The target was an HTH LytTR-type domain-containing protein from Spirosomataceae.

Target sequence: MKRIDYPDESEIIYLKGVVNYTEFHLKNGRKQVSSSTLRKHHENHSHFLRVSKSHVLNPKYIKRIDSSGSCIVVELKTGNKVQVSRRRQEVLNSYLT

Starting binder sequence: SEVLEKIKDLIIGQFLAGRKSTVEIDANGKITATAKNGAKVTATLKDDELTVEANGVSVTLELSFMRDSDNDLEVLAVAPDVDVLREAVLGN

Here is the predicted structure of the unmutated complex.
């Protein structure tokens, strides 16, 4: 019987909420989609950083954090850029100081 | 069934942007989901593979069904490139 298992945490670059589902964005370029919410998956990866309503980042894959503009933007090692919501900027404080 | 409802939700969420949709299932098990704005996909399930098609584009998702710690049904889907179908349906 073929069974799909959740990815190893080390393979996860970020989680993205799409409606009530969670996309796992993986380092190999593949995606997995789970019917569980972003909040539930963040609870399973509690050291990941929820930077917006729709994005939870693996800190291992953060390349740089740009706070020079009116909002904070996180660049991932894959080149993706994620805008940090105003309500969640404080989650990055330990990584800025 | 519980499984079928999860598949409907998956199709609507992943390919129809979560829009209010009608879902029809024919006698052969072919699923047609049509969003309020007219976007439409068809899908068939065989042996835990869901093949979703729209506008000449097709993707096949491998599905795994499991129970979470609260004993709720959960679906995990793996597809190499769902973005191509999503763009074909939504008119990016």
């Amino acid at each position: 019987m073929k069974r799909i298992d959740y990815p190893d945490e080390s393979e996860i670059i970020y989680l993205k909420g799409v409606v009530n589902y969670t996309e796992f964005h993986l380092k190999n370029g593949r995606k997995q989609v789970s019917s569980s919410t972003l909040r539930k998956h963040h609870e399973n990866h509690s050291h990941f950083l929820r930077v917006s309503k729709s994005h939870v980042l693996n800190p291992k894959y953060i390349k740089r954090i740009d706070s020079s503009g009116s909002c904070i933007v996180v660049e991932l090692k894959t080149g993706n850029k994620v805008q940090v919501s105003r309500r969640r900027q404080e989650v990055l404080n330990s990584y800025l100081t | 069934s519980e499984v079928l409802e999860k598949i409907k939700d998956l199709i609507i969420g992943q390919f129809l942007a979560g829009r209010k949709s009608t879902v029809e299932i024919d006698a052969n098990g072919k699923i047609t989901a049509t969003a309020k704005n007219g976007a439409k996909v068809t899908a068939t399930l065989k042996d835990d593979e869901l093949t979703v098609e729209a506008n000449g584009v097709s993707v096949t998702l491998e599905l795994s069904f499991m129970r979470d710690s609260d004993n709720d049904l959960e679906v995990l889907a793996v597809a190499p490139d769902v973005d191509v179908l999503r763009e074909a349906v939504l008119g990016n």

All structures and effects on binding described here were predicted computationally, not measured.

## Round 1: D68E

The first substitution lengthened D68, an acidic strand residue of the binder, whose contacts were unknown because the starting design could not be placed reliably on the target. The variant's predicted affinity came out behind that of the start, which was retained. Its position was also uncertain, so no contact explained the loss.

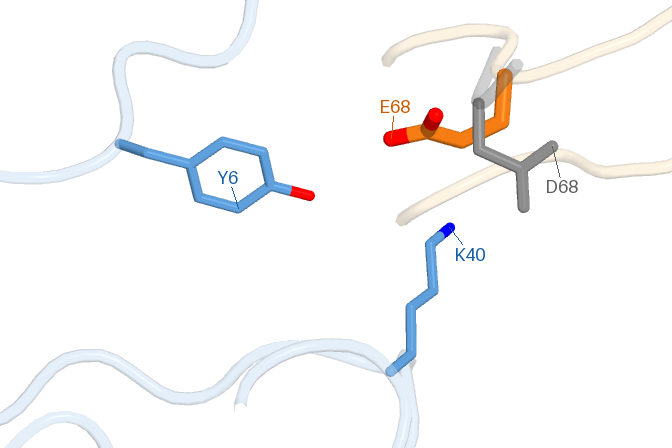
D68E near target Y6 and K40, with the old side chain gray, the new one orange and target residues blue. Here and below, any dashes link polar atoms that lie close in one sampled model; the text counts only contacts that most of the models share.

## Round 2: L63M

L63M altered the same binder strand, again with no dependable starting contacts. The variant showed unchanged predicted binding and was not kept. M63 only grazed target I4, probably too lightly to matter.

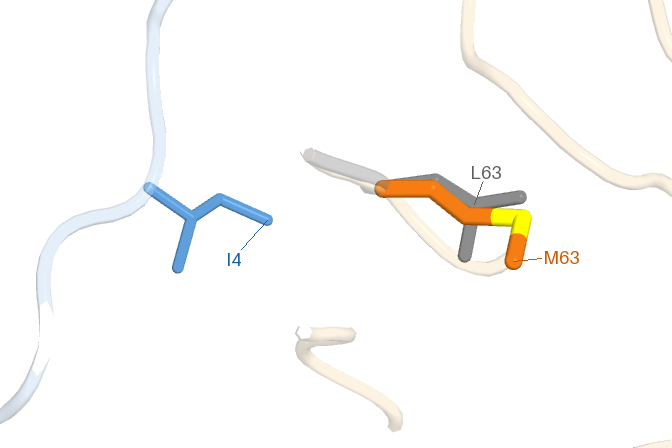
L63M beside target I4.

## Round 3: M66K

M66K put a positive charge on this strand, replacing a methionine with no assignable partners. The modelled binder appeared to bind more tightly, and the substitution was carried forward. K66 formed a salt bridge with target D5, which probably helped fix the binder's position despite the like charge of target R3 nearby.

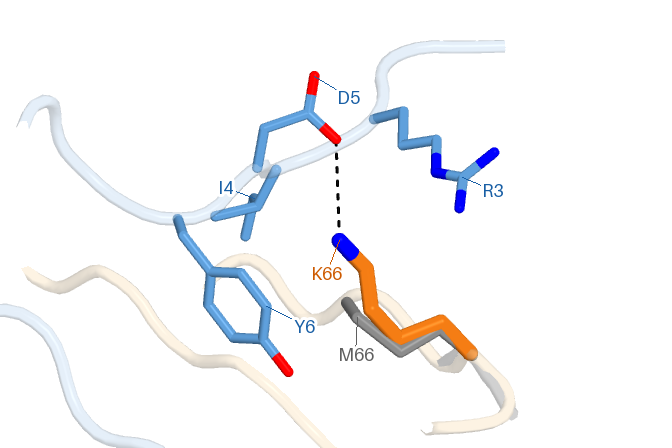
M66K with target R3, I4, D5 and Y6.

## Round 4: L10F

L10F enlarged a residue in the binder's first helix that rested against target Y21 and made a backbone hydrogen bond to it. The predicted interface was about as stable as before, and leucine stayed. F10 preserved both interactions while neighbouring contacts shifted, suggesting that an aromatic ring added little.

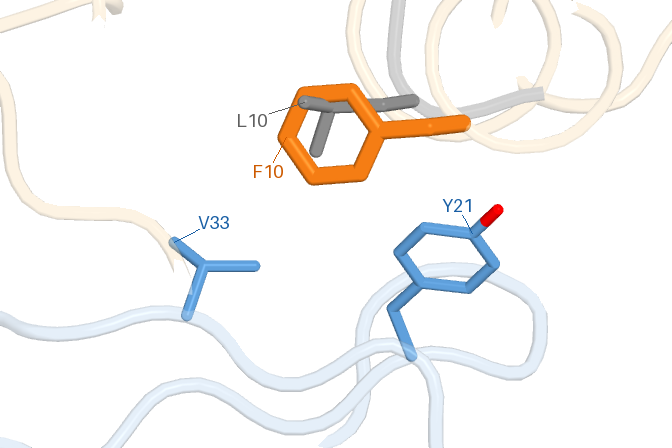
L10F with target Y21 and V33.

## Round 5: V82M

V82, in the binder's second helix, only brushed target K31. Set against the best design so far, V82M came out ahead in predicted affinity and was adopted. M82 lightly touched target V33 instead. A longer nonpolar side chain may suit that hydrophobic neighbour, although so faint a contact explained little.

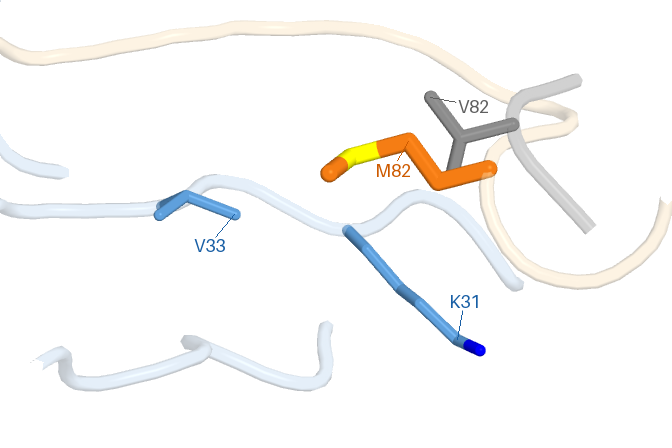
V82M with target K31 and V33.

## Round 6: L76M

L76M changed a binder strand residue nestled against target I4, D5, Y6 and S34. The variant showed poorer predicted binding and was discarded. M76 kept three of these partners but lost D5, suggesting that branched leucine fitted the site better than a flexible, unbranched chain.

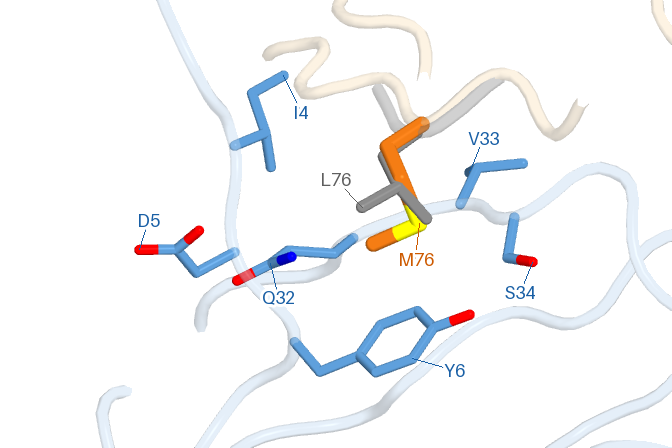
L76M with target I4, D5, Y6 and S34 among the surrounding residues.

## Round 7: E74R

E74R reversed the charge of a binder strand residue that hydrogen-bonded to target Y6, S34 and S36 and lay against Y6. The binder appeared to bind less tightly in the prediction, so glutamate remained. R74 gave up those partners to touch target S35 and hydrogen-bond to its backbone. Arginine probably could not replace a carboxylate accepting bonds from clustered hydroxyl groups.

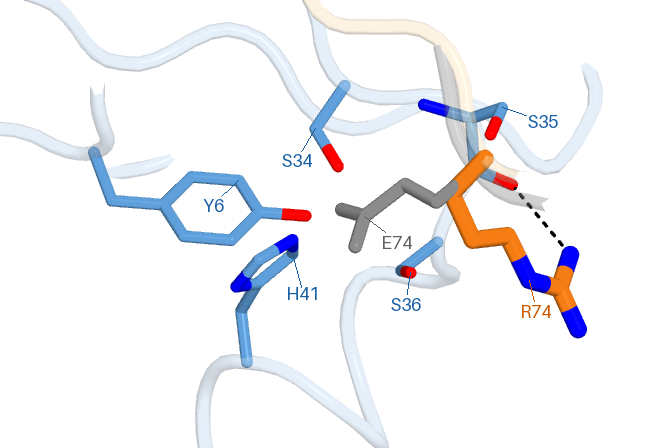
E74R with target Y6, S34, S35, S36 and H41.

## Round 8: K6H

K6, in the binder's first helix, made a backbone hydrogen bond to target Y21. After K6H, the predicted interface was far less stable, and the variant was dropped. H6 lacked the bond and only skimmed target Y21 and S35. A backbone bond does not itself require lysine, so the size of the loss remained unexplained.

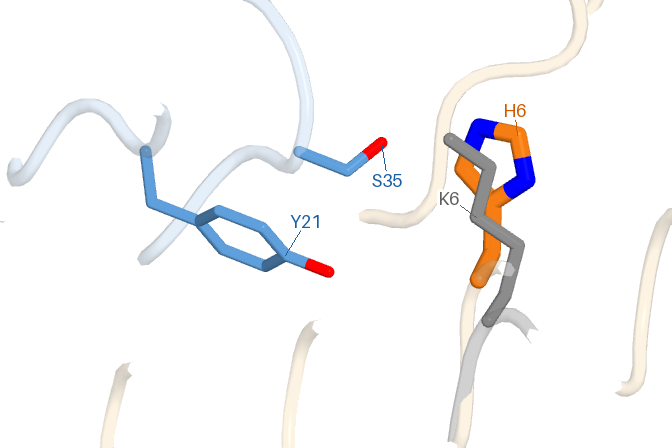
K6H with target Y21 and S35.

## Round 9: L63I

L63I returned to a binder position now in marginal contact with target I4. Its predicted affinity came out even with the best design so far, which stood. I63 touched I4 just as faintly, consistent with a peripheral position tolerant of different nonpolar shapes.

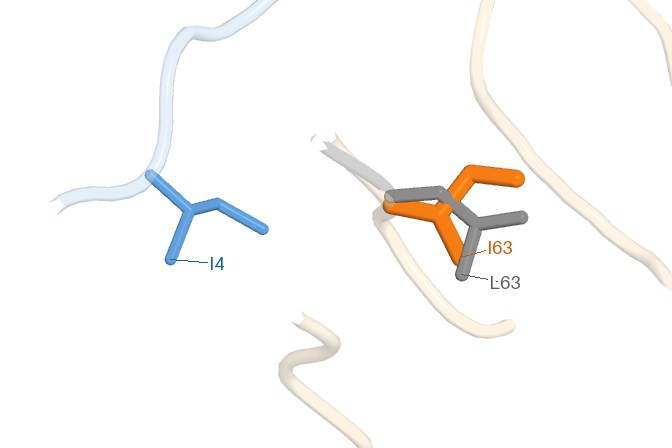
L63I beside target I4.

## Round 10: E62Q

E62Q neutralised a binder strand residue lying against target I4. The variant showed essentially unchanged predicted binding and was not taken up. Q62 maintained the contact, which apparently did not depend on charge.

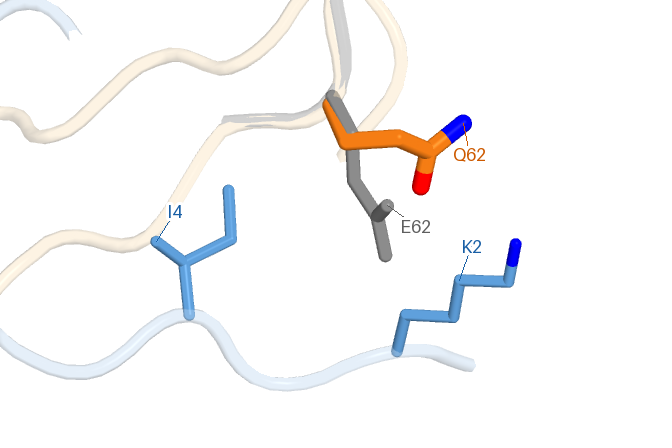
E62Q with target K2 and I4.

## Round 11: E62T

E62T shortened the same residue beside target I4. The modelled binder appeared to bind just as tightly, and E62 was again retained. T62 met both K2 and I4 of the target, suggesting little preference for length here. Binder K6 lost its bond to target Y21 at no evident net cost, so that bond alone was unlikely to explain round 8.

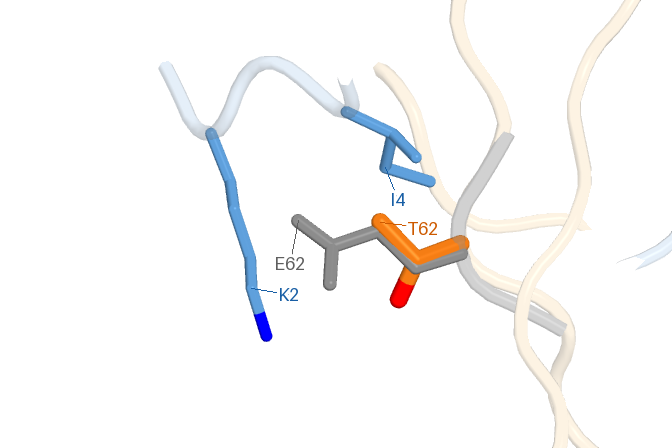
E62T with target K2 and I4.

## Round 12: F65W

F65W enlarged a binder strand residue that had no persistent target contact. The interface was predicted to be less stable, and phenylalanine stayed. W65 reached target M1 and binder K66 gained target Y6, but binder L76 and V78 lost target D5 and I4, respectively. The larger ring may have disturbed more useful packing than it supplied.

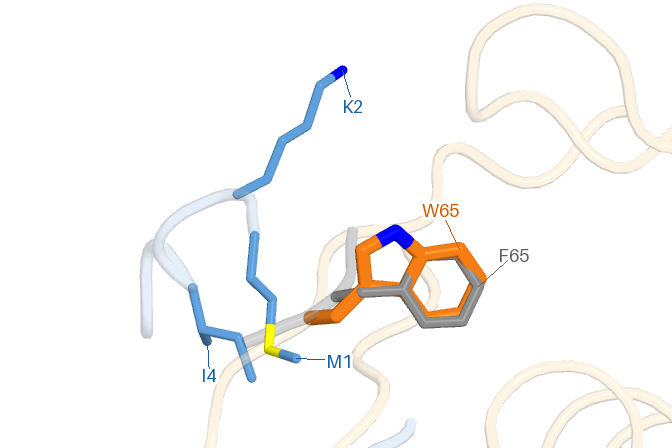
F65W with target M1, K2 and I4.

## Round 13: Q14M

Q14, in the binder's first helix, leaned on target V33. The predicted affinity of Q14M came out ahead, making it the best design so far. M14 spanned target Y21 and V33, and binder E74 gained packing against target S36, although binder K6 and L10 lost their backbone bonds to Y21. Methionine probably suited this aromatic and aliphatic patch better than a polar amide.

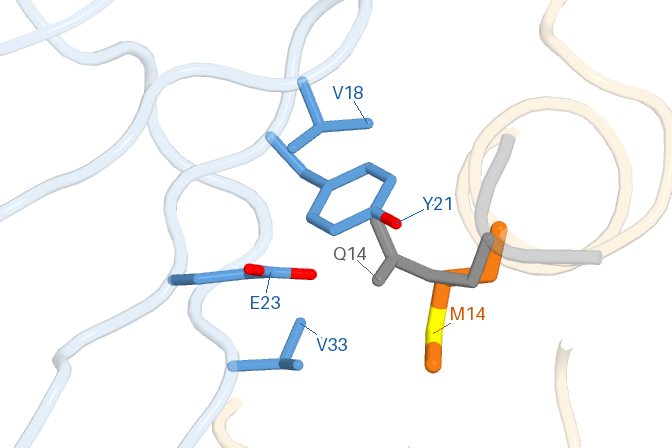
Q14M with target V18, Y21, E23 and V33.

## Round 14: E24D

E24D shortened a residue in the binder's first strand that made no lasting contact with the target. The variant showed unchanged predicted binding and was set aside. D24 likewise lay away from the interface, the likely reason it made no difference.

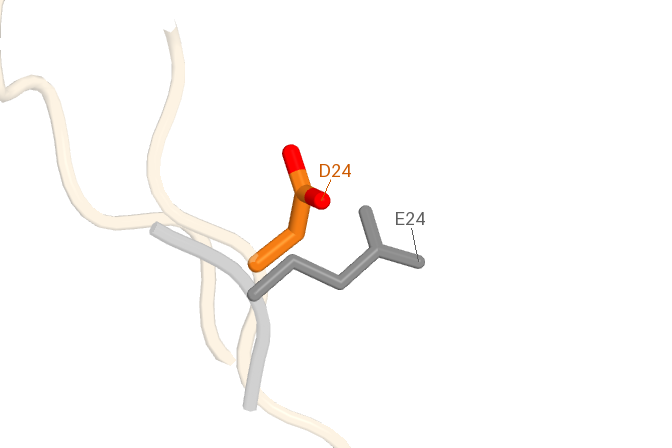
E24D, with no target residue close enough to be drawn.

## Round 15: L76F

L76F placed a ring at the binder position enclosed by target I4, D5, Y6 and S34. The modelled binder appeared to bind far less tightly, and leucine was kept. F76 reached target F24 but, like methionine earlier, lost D5. The salt bridge from binder K66 to D5 and the packing of binder L10 on target Y21 also disappeared. The site seemed to need leucine's shape, with extra bulk shifting the binder.

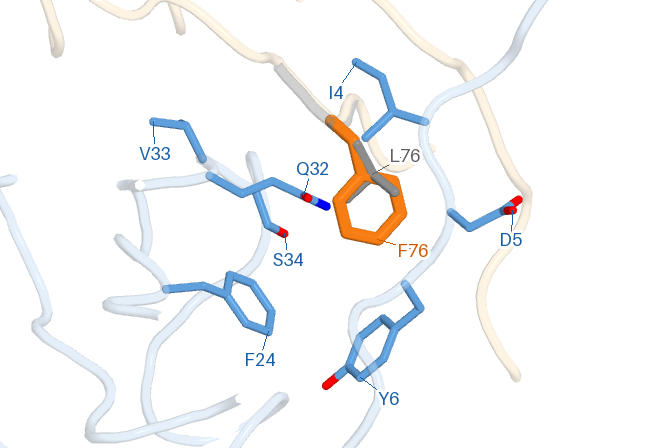
L76F with target I4, D5, Y6, F24 and S34 among the surrounding residues.

## Round 16: G13A/E24D/D47I/L63V

These substitutions were made together. In the binder, helix residue G13 lay at the fringe of target V19 and Y21, L63 grazed target I4, and neither E24 nor loop residue D47 had a regular partner. The predicted interface was more stable, and all four were carried forward.

A13 packed against V19 and Y21, and binder L10 gained target S35. D24 and I47 remained out of contact, while V63 still only brushed I4. Alanine's methyl group plausibly filled a small gap, but no variant isolated it, so the gain could be credited only to the set.

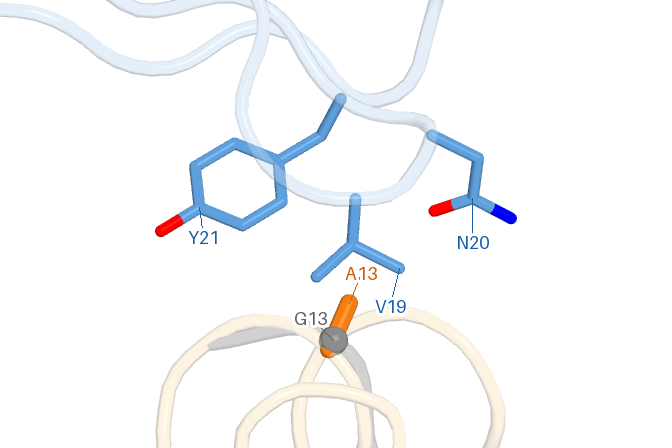
G13A with target V19, N20 and Y21.

## Round 17: D68T

D68T removed the charge from a binder residue that now formed a salt bridge with target K40. Its predicted affinity came out behind the best design so far, and aspartate stayed. T68 held no target contact, and binder K66 lost target D5 and Y6, losses that new backbone bonds elsewhere apparently did not offset. Since glutamate had also fared worse, albeit in an uncertain complex, both charge and length may have mattered.

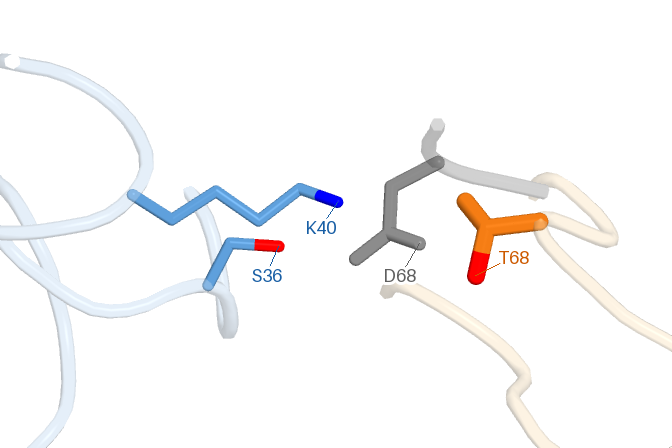
D68T with target S36 and K40.

## The resulting design

The best design overall came from round 16 and carried G13A/Q14M/E24D/D47I/L63V/M66K/V82M. Its predicted binding was far better than that of the start, and its interface was modelled with confidence.

Final binder sequence: SEVLEKIKDLIIAMFLAGRKSTVDIDANGKITATAKNGAKVTATLKIDELTVEANGVSVTLEVSFKRDSDNDLEVLAVAPDMDVLREAVLGN

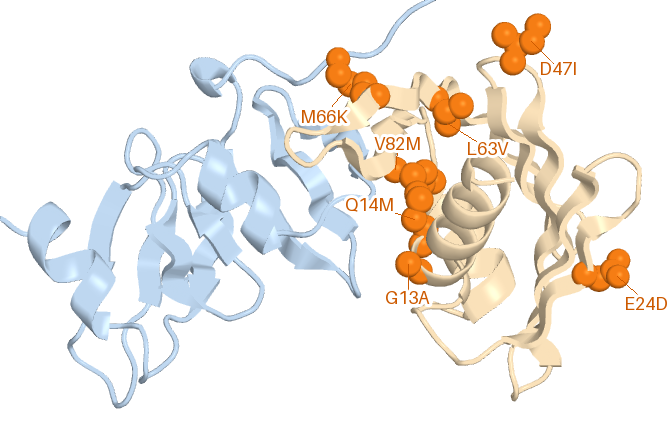
The final complex, with the target pale blue, the binder pale orange and side chains that differ from the start as orange spheres.

The predictions favored a binder strand paired with the target's, with binder V75 and A77 bonding backbone to backbone with target S35 and V33. On that strand they favored leucine at 76, against target I4, D5, Y6 and S34, and glutamate at 74, hydrogen-bonded to target Y6, S34, S36 and H41. The target's V19, Y21 and V33 patch was best covered by nonpolar side chains: binder L10, M14 and M82, with A13 a plausible contributor.

Complementary charges surrounded this core. The predictions favored lysine at binder position 66 for target D5, and aspartate at 68 for target K40. Binder D70 and D72 also paired with K40, and binder D83 and R86 with target K31 and E23, though these were never varied. Binder positions 24, 62 and 63 tolerated the changes tried. The substitutions to avoid, by these predictions, were phenylalanine at 76 and histidine at 6 above all, followed by methionine at 76, arginine at 74, tryptophan at 65 and either replacement of D68.